Antibody Fv variants against a bacterial YCII-related domain-containing protein

Target, a bacterial YCII-related domain-containing protein or one domain of it: MKFIINVIDDQSNSGRPAEMAEINKFNDQLRVNGQFIFAGGLASPESADVIDNRNDANLSTGKPLFANKENFSGFWLIQAESIDVARKLAFAGSKACNRKVELRPLLG

Starting Fv: VH: EVQLVQSGAEVKKPGSSVKVSCKASGYTSTKALNHWVRQAPGQGLEWIGEIVVGNGNTNYNQKFKDRATLTVDKSTSTAYMELSSLRSEDTAVYYCARLEFPEDSDEARHIWGQGTLVTVSS VL: DIQMTQSPSSVSASVGDRVTITCKASQGISIRYAWYQQKPGKSPKLLIYAASDLASGVPSRFSDSGSGTDFTLTISSLQPEDFATYFCQQIFEFPYTFGGGTKVEIK

The predicted pose of the binder on its target:
Amino acid sequence: MKFIINVIDDQSNSGRPAEMAEINKFNDQLRVNGQFIFAGGLASPESADVIDNRNDANLSTGKPLFANKENFSGFWLIQAESIDVARKLAFAGSKACNRKVELRPLLG
Amino acid sequence: EVQLVQSGAEVKKPGSSVKVSCKASGYTSTKALNHWVRQAPGQGLEWIGEIVVGNGNTNYNQKFKDRATLTVDKSTSTAYMELSSLRSEDTAVYYCARLEFPEDSDEARHIWGQGTLVTVSS
Amino acid sequence: DIQMTQSPSSVSASVGDRVTITCKASQGISIRYAWYQQKPGKSPKLLIYAASDLASGVPSRFSDSGSGTDFTLTISSLQPEDFATYFCQQIFEFPYTFGGGTKVEIK
């Protein structure tokens, strides 16, 4: 089963070198357990652009979808045998990155 | 402590295959993956691929995808790299390396085998 | 593939010299890189992994710095056992490519 773990940043003072080392250790643990598919960091919300070209509308906002203090800052794409295992991984990921995360199963 | 011991040097003809073994001795963990890296004489290092020990999942450098096969025998703690359709430019020292998390530790270990010379000549 | 451009390709140095080796990635790789030492006829030896502490048994004269795309390995006071070839590697995305190497030779 595949899951996404979305990382949520509330603009607290995170991203310090010690946190990056913990994230890398968590990624290596995912890899050695065959649970790692992909991970990525996202640029700041200032780099976001909401695009809507339904019916050739050609709309581009140059802004993030949500004007909140919380925004997506990264993600893990993982595979796990069950949602219970994935939830344990999400707890470990949240601790490693020192951020709130959202766990969601992929369709398929 | 874990040690990786590789099979001995081999001399092969073009068009043949080679299978290099890499045995992990000492205390080992299933929370591990093995990498394979090669080095042609006087050249740099080239990553071939990796295999997850626990489930056998592989990731290959696309350069080798059609010719390289990585496997693991968990019962003997031995990883294998098979390279087919050998050419003279495949002459290299082939290394296995292992990333491992011991059962009672969150500290990774990085271990390298001694290397296996494969010579491809007619 | 991410290219790792390593410089210089060789350096002639004396015992006690400060040696700096540079590696440039073709794209940002965060802290996902490693440094290796390789002596003739031997397998590579890990020095530094993912900008963490030095690997076990690595002397404190070895250090690294860098972020994003530009990384350095520094030997603060070269010792006789440090004459070797040094490689960087990115561990950010497959294939995990290496730099071309830097040979540190006796002057």
């Amino acid at each position: 089963m595949k899951f996404i773990i979305n990382v949520i940043d509330d603009q607290s003072n995170s991203g310090r070198p010690a946190e990056m080392a913990e994230i890398n250790k968590f990624n290596d643990q995912l890899r050695v357990n065959g649970q790692f598919i992909f991970a990525g960091g996202l640029a700041s919300p200032e780099s976001a652009d909401v695009i809507d070209n339904r019916n050739d509308a050609n709309l581009s906002t140059g802004k993030p979808l949500f004007a909140n203090k919380e925004n997506f800052s990264g993600f893990w794409l993982i595979q796990a045998e069950s949602i219970d295992v994935a939830r344990k991984l999400a707890f470990a990921g949240s601790k490693a990155c020192n951020r709130k995360v959202e766990l969601r199963p992929l369709l398929g | 402590e874990v040690q990786l011991v590789q099979s001995g040097a081999e001399v092969k003809k073009p068009g043949s295959s080679v299978k290099v073994s890499c045995k992990a001795s000492g205390y080992t963990s299933t929370k591990a993956l093995n990498h394979w890296v090669r080095q042609a004489p006087g050249q740099g290092l080239e990553w071939i691929g990796e295999i997850v020990v626990g489930n056998g999942n592989t990731n290959y450098n696309q350069k080798f995808k059609d010719r390289a096969t990585l496997t693991v025998d968990k019962s003997t703690s031995t990883a294998y790299m098979e390279l087919s359709s050998l050419r003279s430019e495949d002459t290299a020292v082939y290394y296995c390396a292992r990333l491992e998390f011991p059962e009672d530790s969150d500290e990774a270990r990085h271990i390298w085998g001694q290397g296996t010379l494969v010579t491809v000549s007619s | 593939d991410i290219q790792m451009t390593q410089s210089p390709s060789s350096v002639s140095a004396s015992v006690g010299d400060r040696v700096t080796i540079t590696c440039k990635a073709s794209q940002g790789i965060s802290i996902r890189y490693a440094w290796y030492q390789q002596k003739p006829g031997k397998s590579p030896k890990l020095l530094i992994y993912a900008a963490s502490d030095l690997a076990s048994g690595v002397p404190s004269r070895f250090s690294d710095s860098g972020s994003g795309t530009d990384f350095t390995l520094t030997i603060s006071s070269l010792q006789p056992e440090d004459f070797a070839t040094y490689f960087c590697q990115q561990i950010f995305e497959f294939p995990y490519t290496f730099g071309g190497g830097t040979k540190v030779e006796i002057k």

The site is a helical stretch of the target that runs to N33 and passes into a loop at G34. Antibody residues carry the prefix HC (heavy chain) or LC (light chain) and are numbered sequentially along each chain; residues without a prefix belong to the target. Every structure and binding outcome here is computed from models of the complex, and none is measured.

In the starting design, HC L33, HC L99 and HC F101 gather around target V32. The last two also lie against D28, and HC F101 extends to K25 and Q29. HC E107 forms a salt bridge with K25 and HC E50 another with R31, which also rests against HC L33 and LC Y96. LC Y49 hydrogen-bonds to D28. Toward the ends of the site, LC I31 meets M20, LC A50 meets N24, and HC V52 meets G34.

1. Together, LC R32->F and LC I91->Y leave predicted binding about the same. The phenylalanine trades faint contacts with target N24 and N27 for packing against F36 and A39, and the tyrosine reaches R31 from a position that had no steady partner. Hydrogen bonds to N24 and a contact with F38 appear elsewhere, but R31 loses HC L33 and its salt bridge with HC E50. Gains and losses may cancel, and neither substitution is kept.

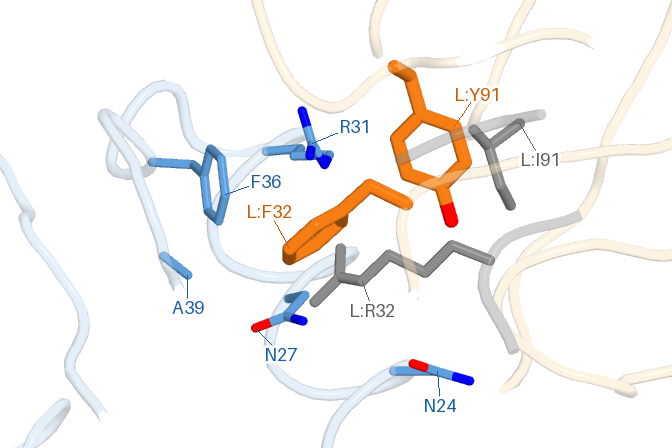
LC R32->F and LC I91->Y, with old side chains in gray, new ones in orange, and target N24, N27, R31, F36 and A39 in blue. These views use one predicted model apiece and draw its polar contacts as dashes; the text counts only contacts that most of the models share.

2. HC A32->W, in CDR-H1, comes out level with the starting design in the prediction. Like alanine, tryptophan only grazes target V32, so the large ring adds little there. Although LC I31 picks up a contact with A21, the starting design remains the best design so far.

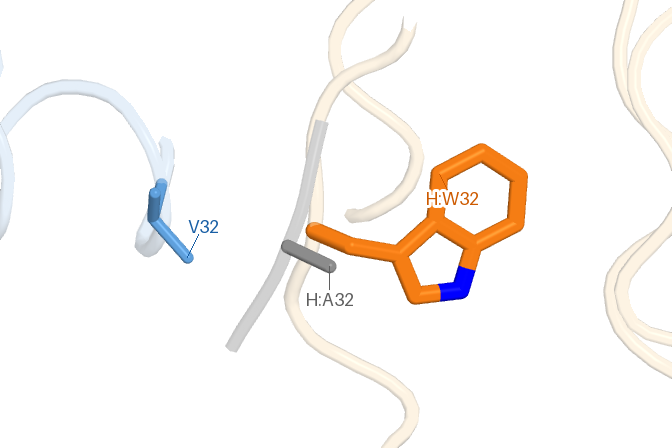
HC A32->W beside target V32.

3. HC L99->V is predicted to destabilize the complex. This CDR-H3 leucine lies against target D28 and V32, and a shorter side chain may fail to reach them. The variant yields no reliable model of the complex, so that explanation is tentative.

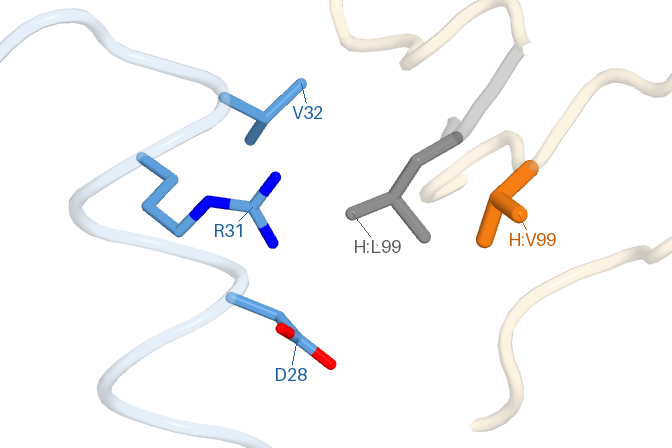
HC L99->V with target D28, R31 and V32.

4. With LC R32->T, in CDR-L1, the Fv is expected to be a weaker binder. The arginine makes only marginal contact with target N24 and N27, and the threonine variant cannot be placed with confidence, leaving the loss unexplained.

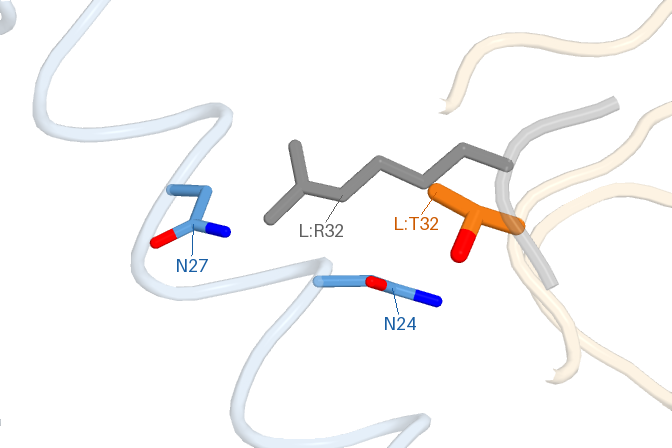
LC R32->T near target N24 and N27.

5. HC H35->Y is predicted to stabilize the complex and gives the best design so far. The CDR-H1 histidine brushes target R31, whereas tyrosine has no consistent target contact. Direct contacts do not explain the gain, though the larger ring might support neighboring loops.

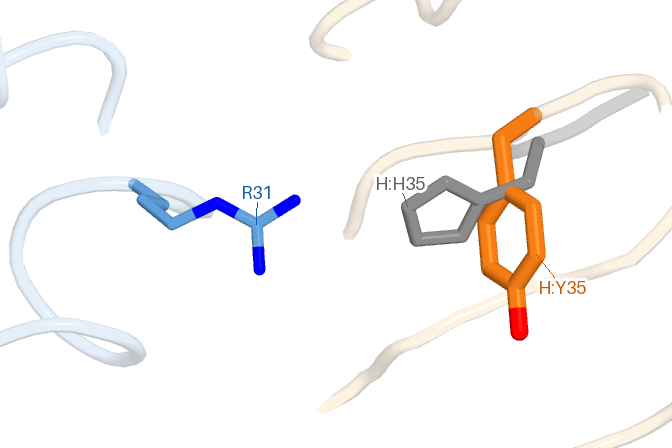
HC H35->Y and target R31.

6. HC G54->V comes out ahead in the prediction and is carried forward. Glycine offers no steady contact from this CDR-H2 position, while valine settles against target N33 at the end of the helix. The added packing apparently outweighs the loss of contacts between HC V52 and G34 and between LC Y96 and R31.

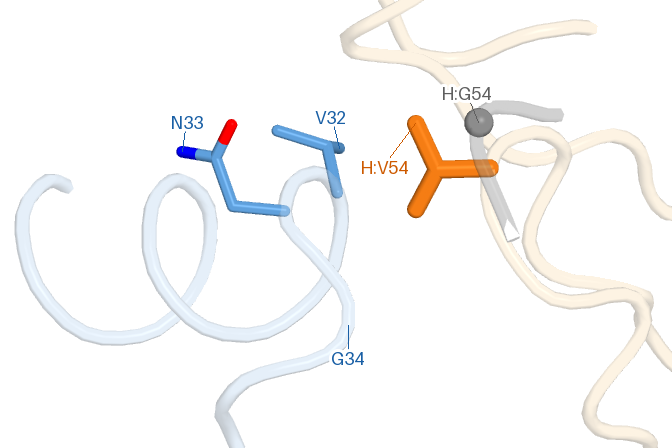
HC G54->V beside target V32, N33 and G34.

7. HC V54->I makes no clear difference to predicted binding. Both branched side chains rest on target N33, suggesting that valine already supplies the useful surface and an extra carbon adds little. Valine stays.

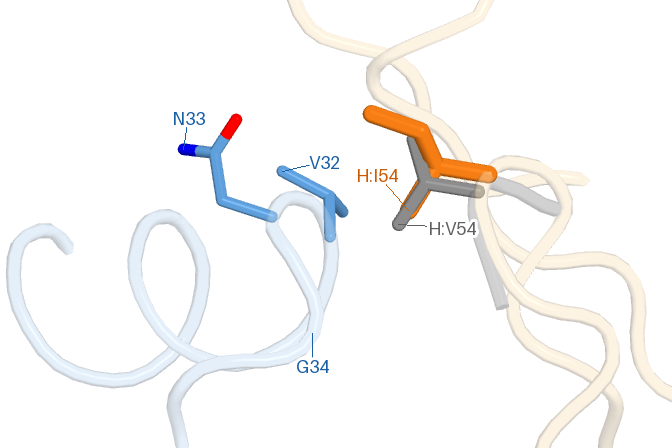
HC V54->I beside target V32, N33 and G34.

8. The HC L99->W variant is predicted to bind far worse. Tryptophan still contacts target D28 and V32, and packing appears between HC K31 and N33 and between LC R32 and N24. However, the salt bridge from HC E107 to K25 is lost, possibly because CDR-H3 must shift to accommodate the bulky ring.

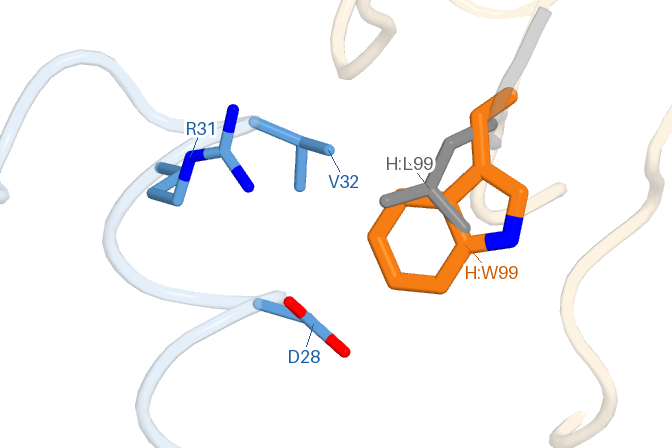
HC L99->W with target D28, R31 and V32.

9. HC A32->Y is far inferior by the score. Tyrosine, like alanine, only skims target V32, and HC F101 loses its packing against K25. Size alone is a poor explanation, since tryptophan is tolerated in trial 2. That trial lacks HC Y35 and HC V54, so the changed surroundings may matter.

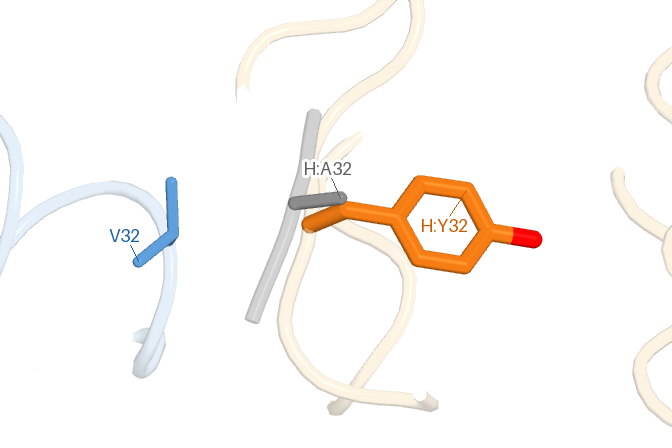
HC A32->Y beside target V32.

10. HC L99->T is predicted to destabilize the complex greatly. Leucine's packing against target D28 and V32 shrinks to a glancing contact with V32, and HC F101 again parts from K25. Taken with the valine and tryptophan variants, this suggests a space suited to leucine's length, shape and nonpolar surface.

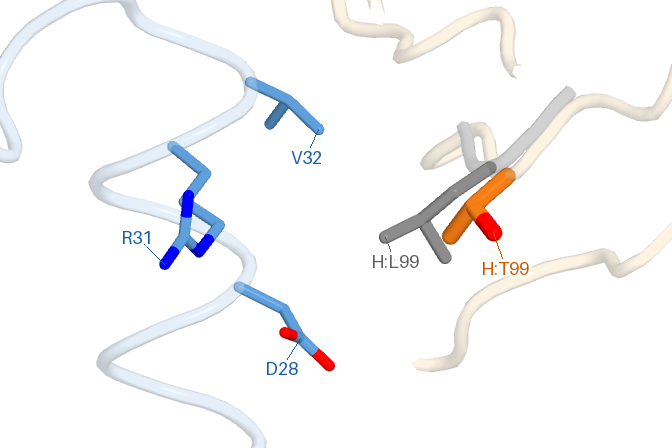
HC L99->T with target D28, R31 and V32.

11. The pair LC R32->E and LC Y49->N comes out behind in the prediction. Glutamate retains only a faint contact with target N24. Asparagine scarcely reaches D28, giving up the framework tyrosine's hydrogen bond and packing. Either that loss or a new negative charge near D28 could be responsible, and the trial cannot separate them.

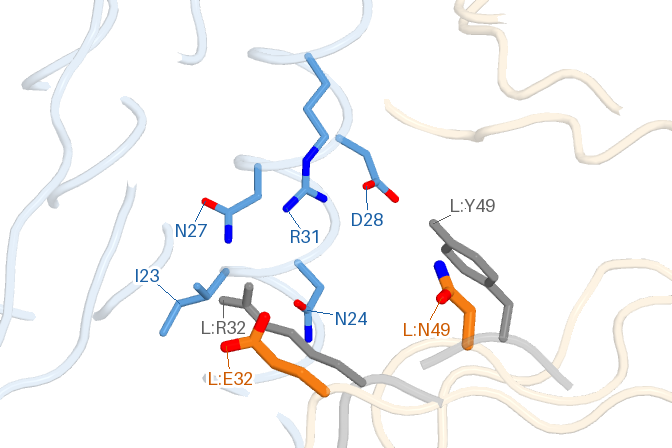
LC R32->E and LC Y49->N with target I23, N24, N27, D28 and R31.

12. With HC L33->I and LC I31->Y, the Fv is expected to be a stronger binder and becomes the best design so far. HC I33 preserves the packing against target R31 and V32, while LC Y31 keeps M20 and adds a backbone hydrogen bond to N24. The backbone of LC A50 also bonds to N24, and LC R32 forms a salt bridge with D28, despite lying near the like charge of target R31. The richer polar network plausibly helps, but neither substitution can be credited alone.

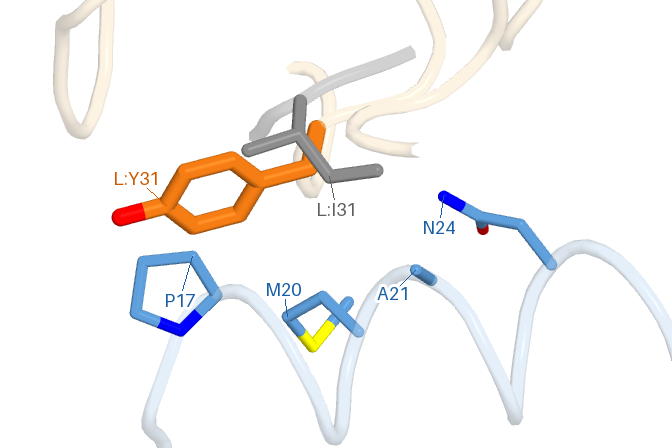
LC I31->Y among target P17, M20, A21 and N24.

13. LC Y96->F, in CDR-L3, is about equal by the score and is not retained. Phenylalanine lies against target R31, which the tyrosine only brushes in this design. Neither the hydroxyl group nor the closer packing seems decisive.

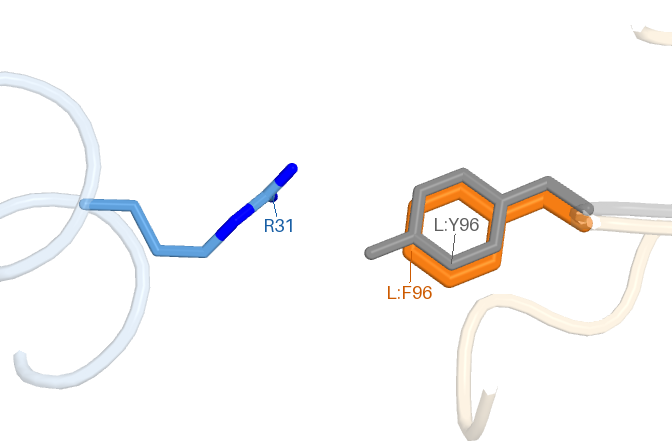
LC Y96->F and target R31.

14. The LC A50->R variant is predicted to bind worse. Arginine in this CDR-L2 position still contacts target N24, and it adds packing against A21 and a hydrogen bond to that residue's backbone. Yet both backbone hydrogen bonds from the light chain to N24 disappear, as does the contact of HC F101 with K25. A small side chain probably allows the close approach that these interactions need.

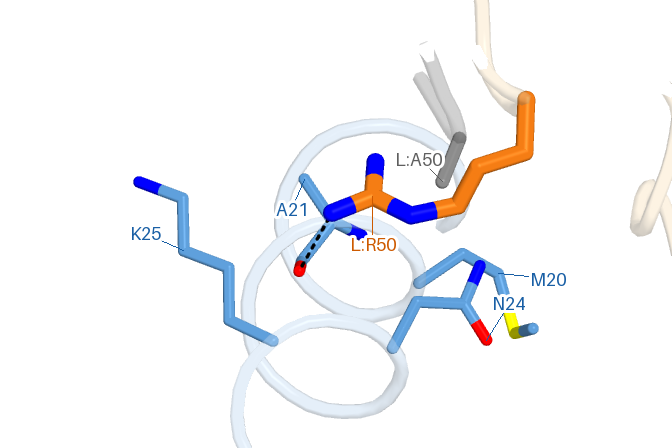
LC A50->R with target M20, A21, N24 and K25.

15. HC D106->E leaves the predicted stability essentially unchanged, and aspartate stays. In the best design so far, the aspartate forms a salt bridge with target K25, while the longer glutamate only grazes K25 and Q29. Neighboring HC E107 still pairs with the lysine, which may cushion the loss.

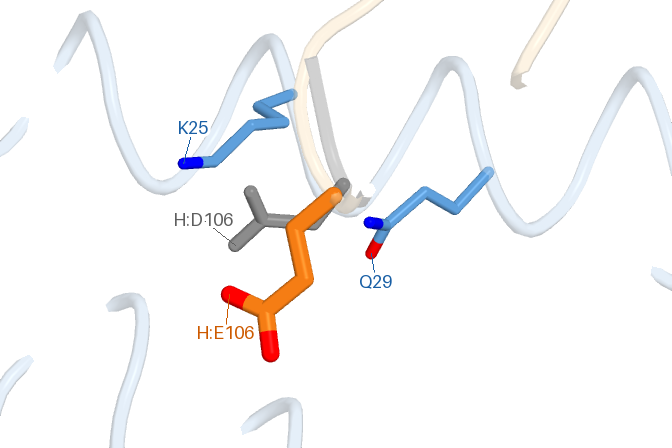
HC D106->E near target K25 and Q29.

16. Combining HC E107->D with LC R32->F gives a design that is inferior by the score. The shorter acid loses its salt bridge with target K25, and so does HC D106. Phenylalanine lies against M20 and N24 but cannot replace arginine's charge pairing with D28, and both backbone hydrogen bonds to N24 vanish. Either substitution could account for the decline.

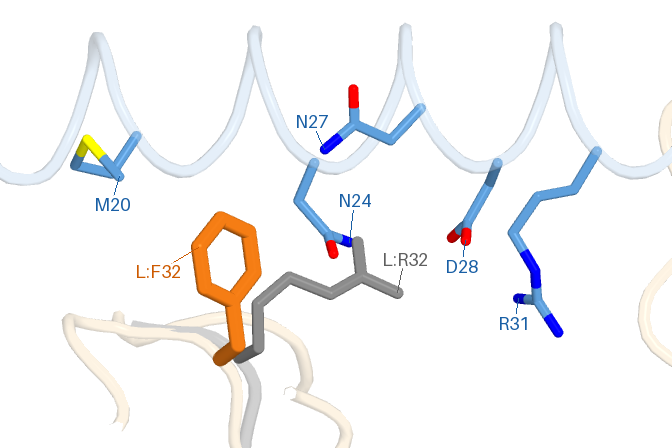
LC R32->F with target M20, N24, N27, D28 and R31.

17. HC I33->D comes out far behind in the prediction. Isoleucine lies against target R31 and V32, whereas aspartate hardly reaches V32 and gains no salt bridge with R31. The position appears to need nonpolar surface, and a carboxylate would be costly to withdraw from water without a partner.

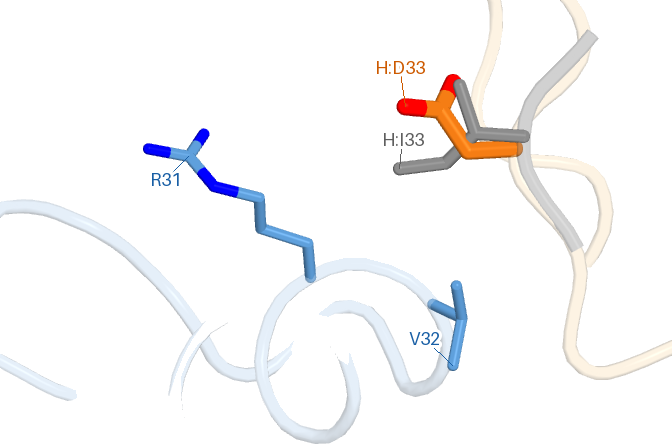
HC I33->D beside target R31 and V32.

18. LC R32->Y is expected to make a weaker binder. Tyrosine preserves the packing against target N24 but forfeits the salt bridge with D28. The bridge from HC D106 to K25 and the hydrogen bond from LC Y31 to N24 also go. In this setting, arginine's interactions seem to outweigh any repulsion from target R31.

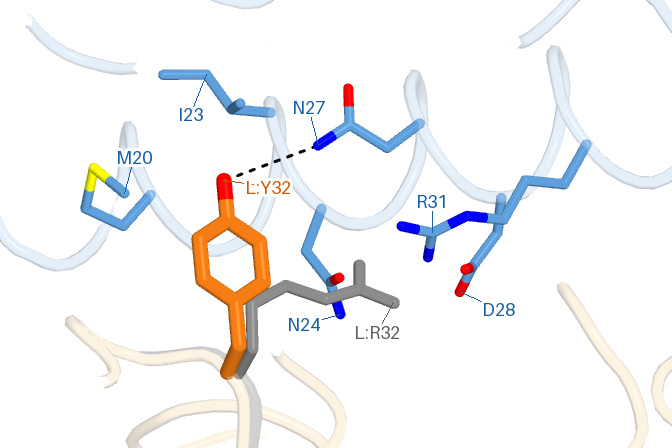
LC R32->Y with target M20, I23, N24, N27, D28 and R31.

The best design overall is that of trial 12, which carries HC L33->I, HC H35->Y, HC G54->V and LC I31->Y. It is predicted to bind far better than the starting design, and its interface is modeled with confidence.

Final Fv: VH: EVQLVQSGAEVKKPGSSVKVSCKASGYTSTKAINYWVRQAPGQGLEWIGEIVVVNGNTNYNQKFKDRATLTVDKSTSTAYMELSSLRSEDTAVYYCARLEFPEDSDEARHIWGQGTLVTVSS VL: DIQMTQSPSSVSASVGDRVTITCKASQGISYRYAWYQQKPGKSPKLLIYAASDLASGVPSRFSDSGSGTDFTLTISSLQPEDFATYFCQQIFEFPYTFGGGTKVEIK

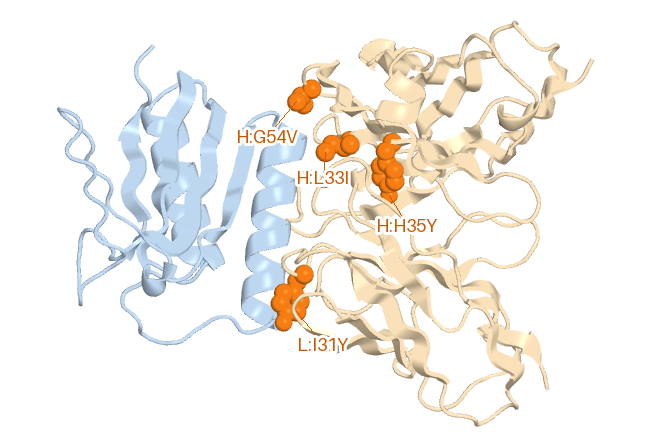
The whole final complex, with the target in pale blue, the Fv in pale orange, and side chains that differ from the start as orange spheres.

Against this target, the predictions favor a closely fitted nonpolar cluster around V32, with isoleucine or leucine at HC 33, leucine at HC 99, and the ring of HC F101 alongside. They also favor valine or isoleucine at HC 54 against N33, and tyrosine at HC 35, although it has no steady target contact. Complementary charges surround the cluster: HC E50 pairs with R31, HC D106 and HC E107 with K25, and LC R32 with D28, which also takes a hydrogen bond from LC Y49. Further along the helix, the preferred design has LC Y31 against M20 and a small residue at LC 50, with both making backbone hydrogen bonds to N24.

The predictions disfavor aspartate at HC 33, shorter or much bulkier residues at HC 99, tyrosine at HC 32, arginine at LC 50, and most replacements of LC R32. New contacts tend not to pay when they come at the expense of existing salt bridges and hydrogen bonds.